Client: A tyrosine on one of the target's loops stands out at this site, with its broad ring and polar tip. The target is an auto-transporter adhesin head GIN domain-containing protein from a Bacteroidota bacterium, possibly just one domain of it.

Target sequence: MIFYKPFRITLAILAGLLFLTSCEPEGENVNFTAEEMVGTYNCAEKSQVYSSSNYEVIVSKSAASSSQITVENFYQLGISASVKVNINGSDLIIPKQVVNNITISGDGVIISKSRMNLNYTADDGGGVVDVVSGGLSK

The starting design, a 79-residue minibinder: SPLEQEERAVRVQLKQVMARADYHRQLEEGNENPEKIDPNQEEFTEEQIQEFYDAMTEVQQERFEELQERLEELQRLQQ

Backbone model:
């Protein structure tokens, strides 16, 4: 009294596992590291308050994390000014922080290893909060 | 050079303070679509700068004066 039905069930499970493990597309990167994003970027900035501008920013890895970058010359605040930005997959989070007496906060998205978009507010306490977008490309 | 880069940033920051004050003034005057200052515009007249300064808050005026002093210092260091 021996049934060979367990063999068929095992084979179906193995086939299912092969589909799950082997079907991931290559070449599309939806999870980025700080190291991948490092470099010198052009920022094409649009501001609610002032006319569009283009300027250079320097993106580097934060020392203790593979998921945090620093952006020098953020908002054209100078080479000594930097903003910390957190990476979560392809999402960017700009934690609320004060740089050169400007309160910065916002978010963004990584488009590719050479492109990211930022959306943030810049508040000097003067009664108008600037709403800003920046397209970074290297 | 690093000094030239710092000077450019200070010039932009001066224009940012002026632009914010002017934008706020236009909103207070009832202009729902304020004209924007071009941060790459290199020259304002003394009369324009005074008008922008008068529209600033005390905190913005202090910041503007600090930036002017910084600009003068950077210019000296590059002579």
């Amino acid at each position: 009294m021996i049934f060979y039905k367990p063999f068929r069930i095992t084979l179906a499970i193995l086939a299912g596992l092969l589909f799950l493990t082997s079907c991931e597309p290559e070449g599309e990167n939806v999870n980025f590291t700080a190291e991948e994003m490092v470099g010198t970027y052009n920022c094409a900035e649009k501001s609610q308050v002032y006319s569009s501008s283009n300027y250079e920013v320097i993106v580097s890895k934060s020392a203790a994390s593979s998921s945090q970058i620093t952006v020098e010359n953020f908002y054209q605040l100078g080479i000594s000014a930097s903003v910390k930005v957190n990476i979560n997959g392809s999402d960017l989070i700009i934690p609320k922080q004060v740089v050169n007496n400007i309160t910065i906060s916002g978010d963004g998205v990584i488009i590719s290893k050479s492109r990211m978009n930022l959306n943030y507010t810049a508040d000097d306490g003067g009664g108008v909060v600037d709403v800003v977008s920046g397209g970074l490309s290297k | 050079s690093p000094l030239e880069q710092e000077e450019r940033a200070v010039r932009v920051q001066l224009k940012q303070v002026m632009a914010r004050a002017d934008y706020h003034r236009q909103l207070e005057e009832g202009n729902e679509n304020p004209e924007k200052i071009d941060p790459n515009q290199e020259e304002f007249t003394e009369e324009q700068i005074q008008e922008f300064y008068d529209a600033m808050t005390e905190v913005q005026q202090e910041r503007f004066e600090e930036l002017q002093e910084r600009l003068e210092e950077l210019q000296r260091l590059q002579q």

How do they meet?

Consultant: That tyrosine is the target's Tyr50. The binder's first helix lies across it and reaches the target's loops around Leu77 and Asp124, while a binder loop runs alongside the target's Ser51. All structures here are predicted, and every verdict on binding is computed from them rather than measured.

Client: What happens with Pro39Ala, in that binder loop?

Consultant: The modelled interface is essentially unchanged. Proline rests against the target's Tyr50, whereas alanine gives up that contact and hydrogen-bonds to Ser51 through its backbone. The exchange seems roughly even, and Pro39 stays.

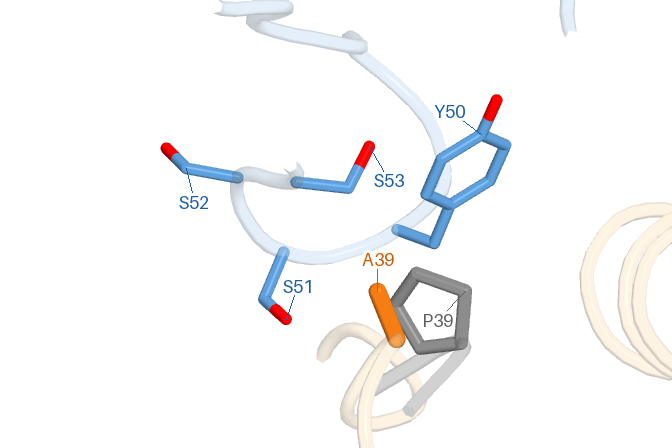
Pro39Ala near the target's Tyr50 and Ser51, with the old side chain gray, the new one orange and target residues blue. The close-ups each come from a single predicted structure, whose polar contacts are dashed; the text follows the consensus of the predictions, so the two can differ.

Client: And His24Arg, in the first helix?

Consultant: It is predicted to boost binding. Arginine keeps histidine's contacts with the target's Gly127 and Val128 and adds a hydrogen bond to the backbone of Gly126. Glycines leave the backbone accessible, which probably suits a long hydrogen-bond donor. This becomes the best design so far.

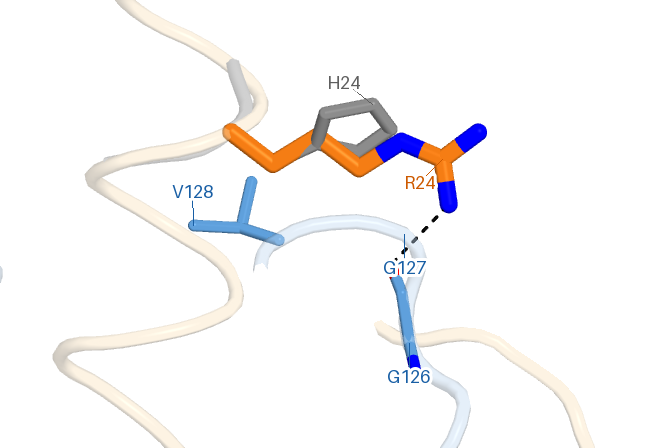
His24Arg beside the target's Gly126, Gly127 and Val128.

Client: How about Gln13Arg, earlier in that helix?

Consultant: The modelled interface deteriorates. Glutamine touches the target's Leu77 and hydrogen-bonds to its backbone, but arginine only touches it. Although the binder's Arg63 gains a bond to the target's Asn101, the longer, positive side chain appears a poorer fit at 13. Gln13 remains.

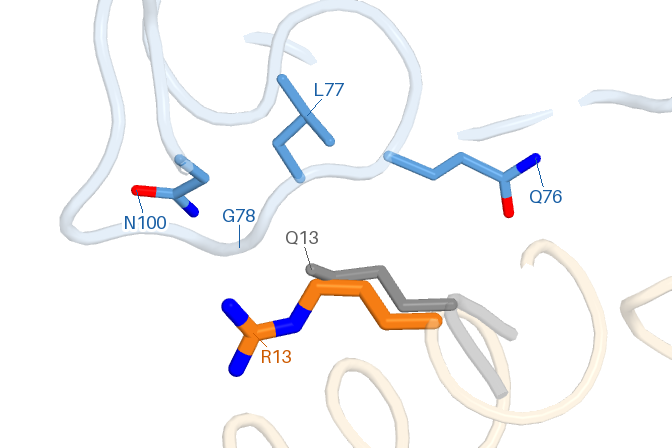
Gln13Arg with the target's Gln76, Leu77 and Asn100.

Client: What does the loop mutation Asn40Thr do?

Consultant: Predicted binding holds steady. Asparagine's hydrogen bond to the target's Ser53 disappears, and threonine merely grazes Gln76. That bond seems dispensable, but the mutation offers no gain and is not kept.

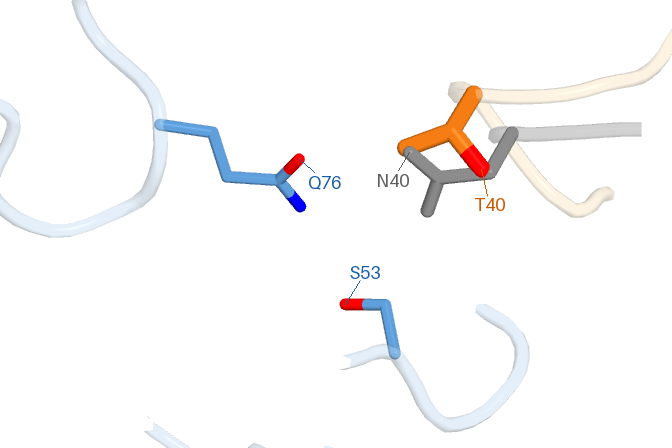
Asn40Thr with the target's Ser53 and Gln76.

Client: Suppose we return to position 24 with Arg24Asn?

Consultant: That is predicted to diminish binding. Asparagine still meets the target's Val128 but loses both the Gly127 contact and the bond to Gly126's backbone. It can donate hydrogen bonds too, so the likely problem is reach. Arg24 stays.

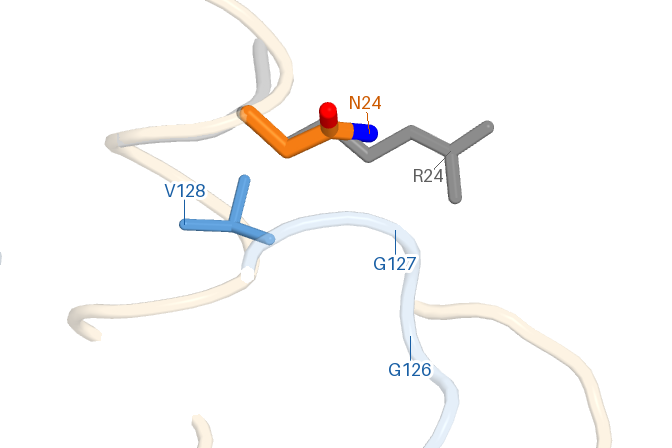
Arg24Asn next to the target's Gly126, Gly127 and Val128.

Client: How does Gln13Glu compare with the best design so far?

Consultant: The two are about level in the model. Glutamate still leans on the target's Leu77 and replaces the bond to its backbone with one to Asn100. Its near-identical shape and new partner may explain the tolerance. The design keeps glutamine.

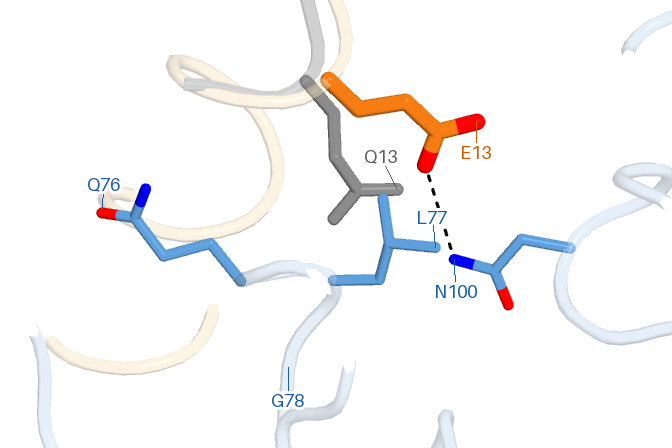
Gln13Glu with the target's Leu77 and Asn100.

Client: What about Arg20Lys, also in the first helix?

Consultant: Here the modelled interface deteriorates. Arginine contacts the target's Val49 and Asp124, forming a salt bridge with the latter and a hydrogen bond to Tyr75. Lysine lies against Tyr50 and Asp124 with neither bond. Positive charge alone apparently cannot replace arginine's broad, flat tip, and lysine is not adopted.

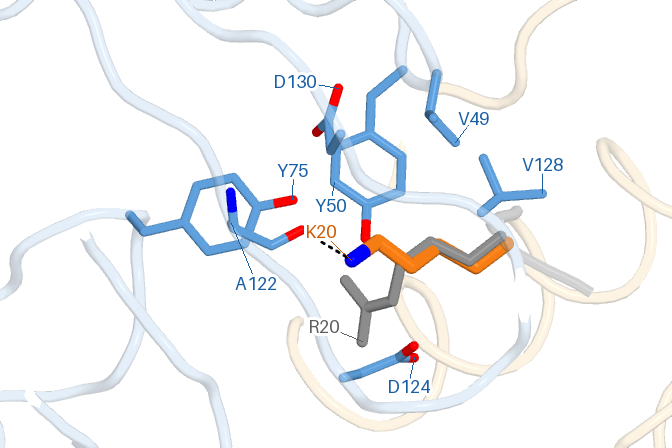
Arg20Lys among the target's Val49, Tyr50, Tyr75 and Asp124.

Client: And a ring at position 13, Gln13Phe?

Consultant: It is predicted to diminish binding sharply. Phenylalanine touches the target's Leu77, Asn100 and Ile102, but cannot make the bond to Leu77's backbone. Elsewhere, the binder's Ala19 loses contact with Tyr50, and its Asp38 with Ser51. The bulky ring may be shifting the binder, so Gln13 is retained.

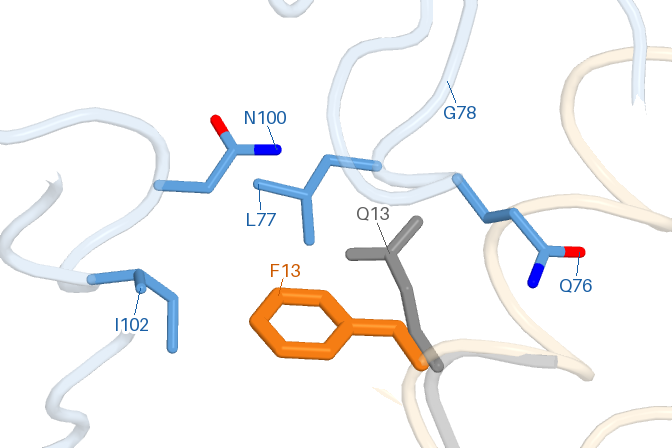
Gln13Phe with the target's Leu77, Asn100 and Ile102.

Client: How does Glu6Asp fare, near the start of the helix?

Consultant: The modelled interface deteriorates, and Glu6 stays. Both acids hydrogen-bond to the backbone of the target's Ile79, so the contacts do not explain the difference. Aspartate generally favors helices less than glutamate does, which might contribute.

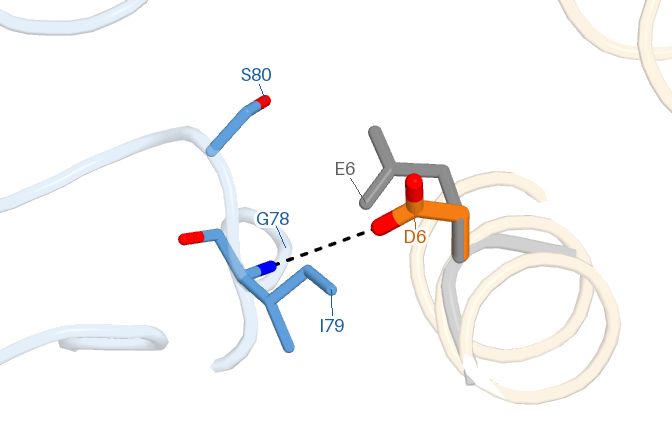
Glu6Asp beside the target's Gly78, Ile79 and Ser80.

Client: What follows from Gln16Glu, midway along that helix?

Consultant: The modelled interface deteriorates markedly. Glutamine sits against the target's Tyr50 and hydrogen-bonds to it and to Tyr75's backbone. Glutamate keeps the contact but neither bond, and the binder's Ala19 and Asp38 lose their contacts with Tyr50 and Ser51. A negative charge left without partners is a plausible cause. The mutation is dropped.

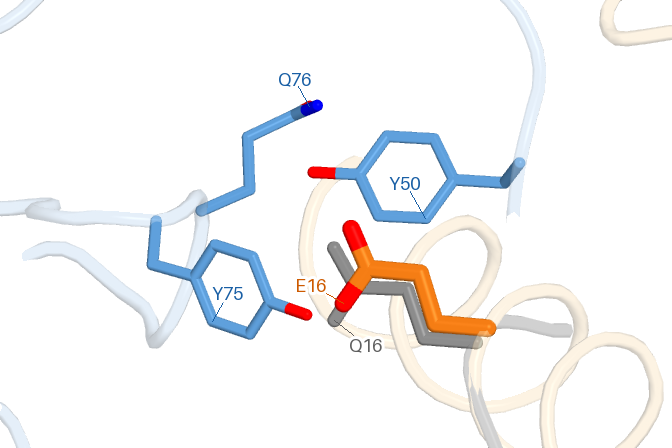
Gln16Glu with the target's Tyr50, Tyr75 and Gln76.

Client: What is the outcome of Arg20Phe?

Consultant: Phenylalanine is predicted to boost binding. The salt bridge to the target's Asp124 and the bond to Tyr75 go, but the ring keeps contact with Val49 and Asp124 and also meets Val128 and Asp130. Covering the two valines may repay the lost bonds. The best design so far now carries Phe20 and Arg24.

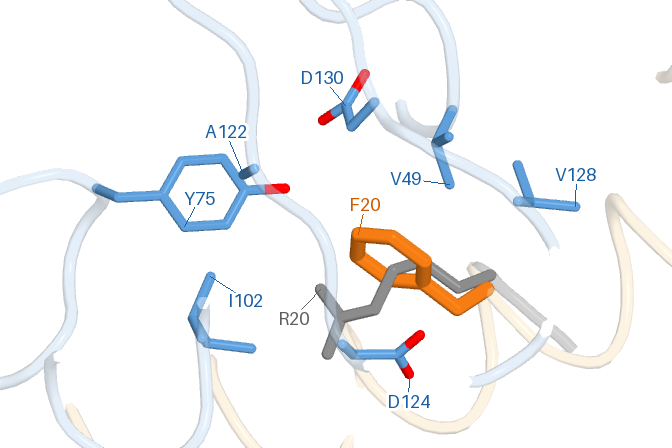
Arg20Phe among the target's Val49, Tyr75, Asp124, Val128 and Asp130.

Client: And Thr57Ser, in the loop before the third helix?

Consultant: It makes little difference to predicted binding. Threonine rests on the target's Gly126, while serine, a methyl group smaller, only brushes it. The contact seems minor, and Thr57 stays.

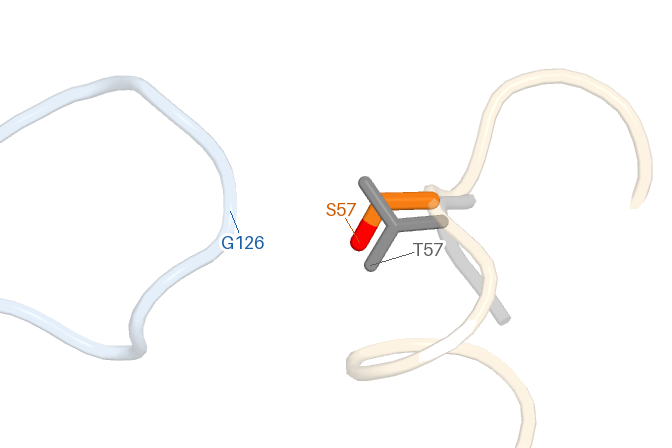
Thr57Ser next to the target's Gly126.

Client: Within the third helix, what does Arg63Leu do?

Consultant: The modelled interface comes out much the same. Arginine touches the target's Asn100 and bonds to its backbone, whereas leucine meets Asn101. Other contacts shuffle: the binder's Gln13 leaves Leu77 for Asn100, and its Val12 moves from Gln76 to Leu77. This region seems to allow alternative arrangements. Arg63 is kept.

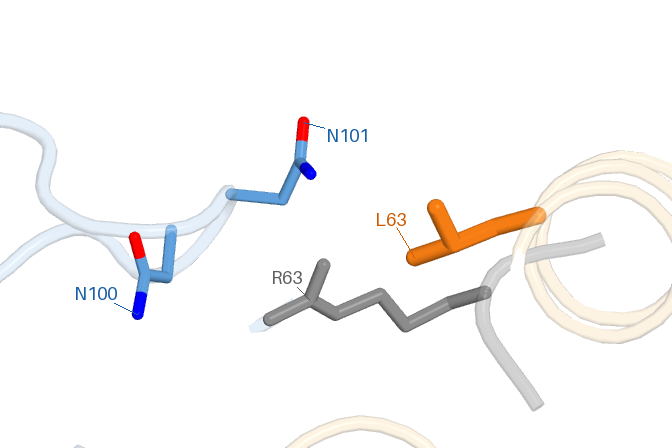
Arg63Leu with the target's Asn100 and Asn101.

Client: What if position 20 turns small and polar, with Phe20Asn?

Consultant: Predicted binding hardly moves. The ring's contacts with the target's Val49, Asp124, Val128 and Asp130 give way to a hydrogen bond to Val128's backbone, and the binder's Glu6 gains one to Ser80. So a ring is apparently not the only solution here, though Phe20 stays.

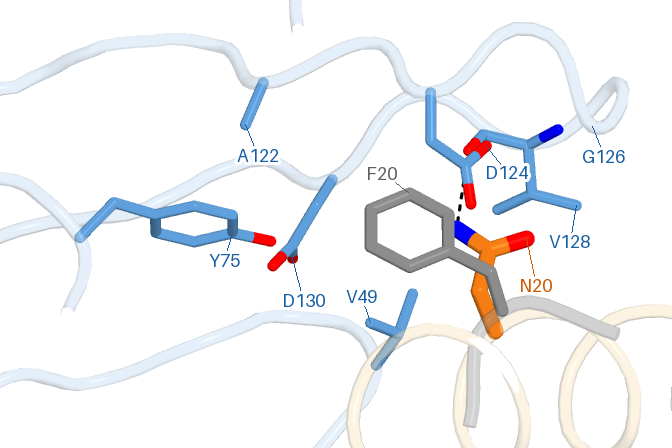
Phe20Asn among the target's Val49, Asp124, Val128 and Asp130.

Client: How about shortening position 16 with Gln16Asn?

Consultant: Shortening it is predicted to diminish binding. Asparagine still touches and hydrogen-bonds to the target's Tyr50, but loses the bond to Tyr75's backbone. A shorter polar group may fit this spot less well, and asparagine is also a weak helix former. It is not carried forward.

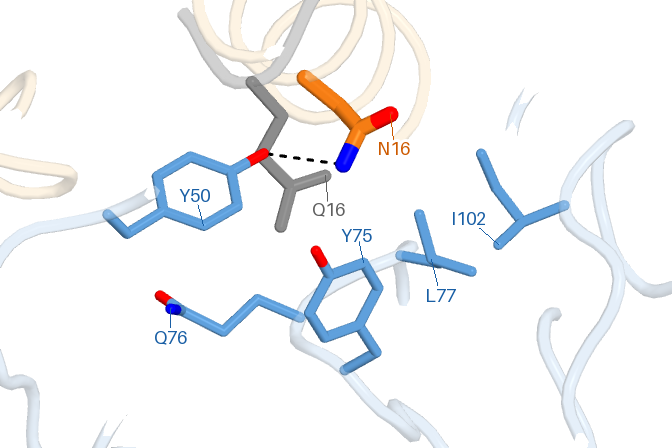
Gln16Asn with the target's Tyr50 and Tyr75.

Client: What comes of Pro2Ile, at the tip of the first helix?

Consultant: The modelled interface is about as good as before. Proline has no consistent contact with the target, and isoleucine only skims Ile79. The position is probably too peripheral to matter much, so Pro2 remains.

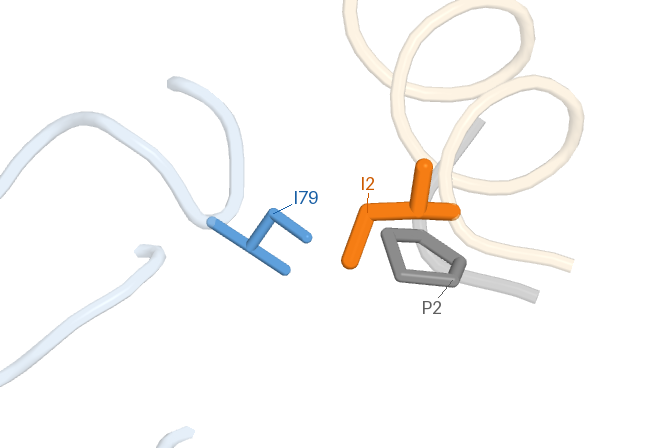
Pro2Ile near the target's Ile79.

Client: And Gln16Ile?

Consultant: The modelled interface improves, and the mutation is kept. Isoleucine lies against the target's Tyr50 with neither of glutamine's hydrogen bonds, while the binder's Lys36 gains a backbone bond to Ser51. Losing the Tyr75 bond therefore cannot alone explain the glutamate and asparagine results. Polar groups here probably need their partners, whereas a hydrocarbon can simply cover the tyrosine ring.

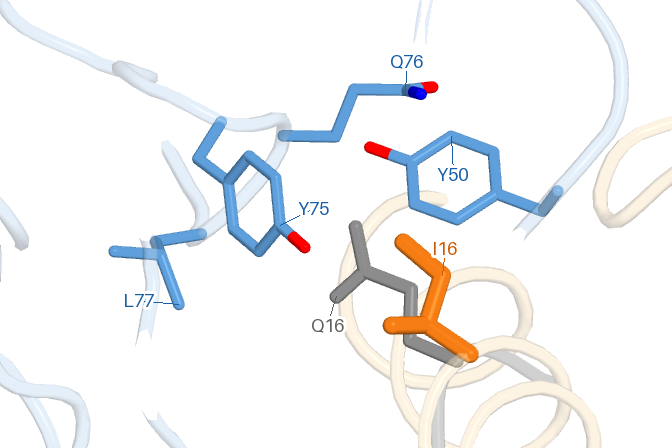
Gln16Ile with the target's Tyr50 and Tyr75.

Client: Which design is best overall?

Consultant: The one combining His24Arg, Arg20Phe and Gln16Ile. Its interface is confidently predicted and is expected to bind far better than the starting design's.

Final sequence: SPLEQEERAVRVQLKIVMAFADYRRQLEEGNENPEKIDPNQEEFTEEQIQEFYDAMTEVQQERFEELQERLEELQRLQQ

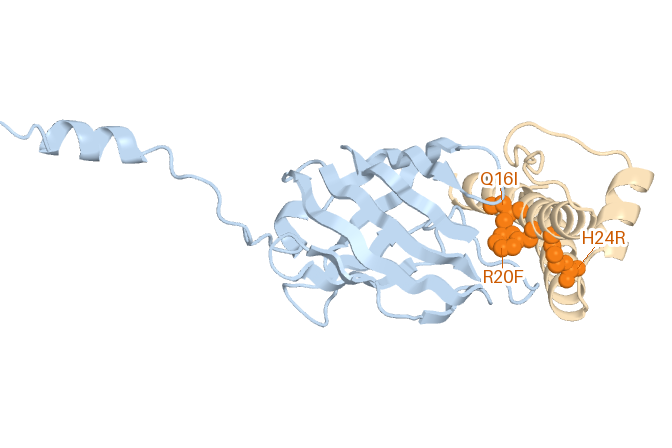
The whole final complex, with the target pale blue, the binder pale orange and the side chains that differ from the start as orange spheres.

Client: So what does this target want from a binder?

Consultant: The predictions favor three features along one face of the binder's first helix. Position 16 does best with nonpolar isoleucine against the target's Tyr50. Position 20 suits phenylalanine across Val49 and Val128, though asparagine bonding to the backbone does about as well. Position 24 favors a long donor, arginine, reaching Gly126's backbone.

Around these, they favor glutamine or glutamate at 13, beside the target's Leu77, and glutamate at 6. The binder's Tyr23, Lys36 and Ile37 also contact the loop carrying Tyr50, but their importance is untested. Positions 2, 39, 40, 57 and 63 each tolerate the one substitution tried.

Above all, the predictions argue against glutamate at 16 and phenylalanine at 13. They also disfavor asparagine at 16 or 24, lysine at 20, arginine at 13 and aspartate at 6.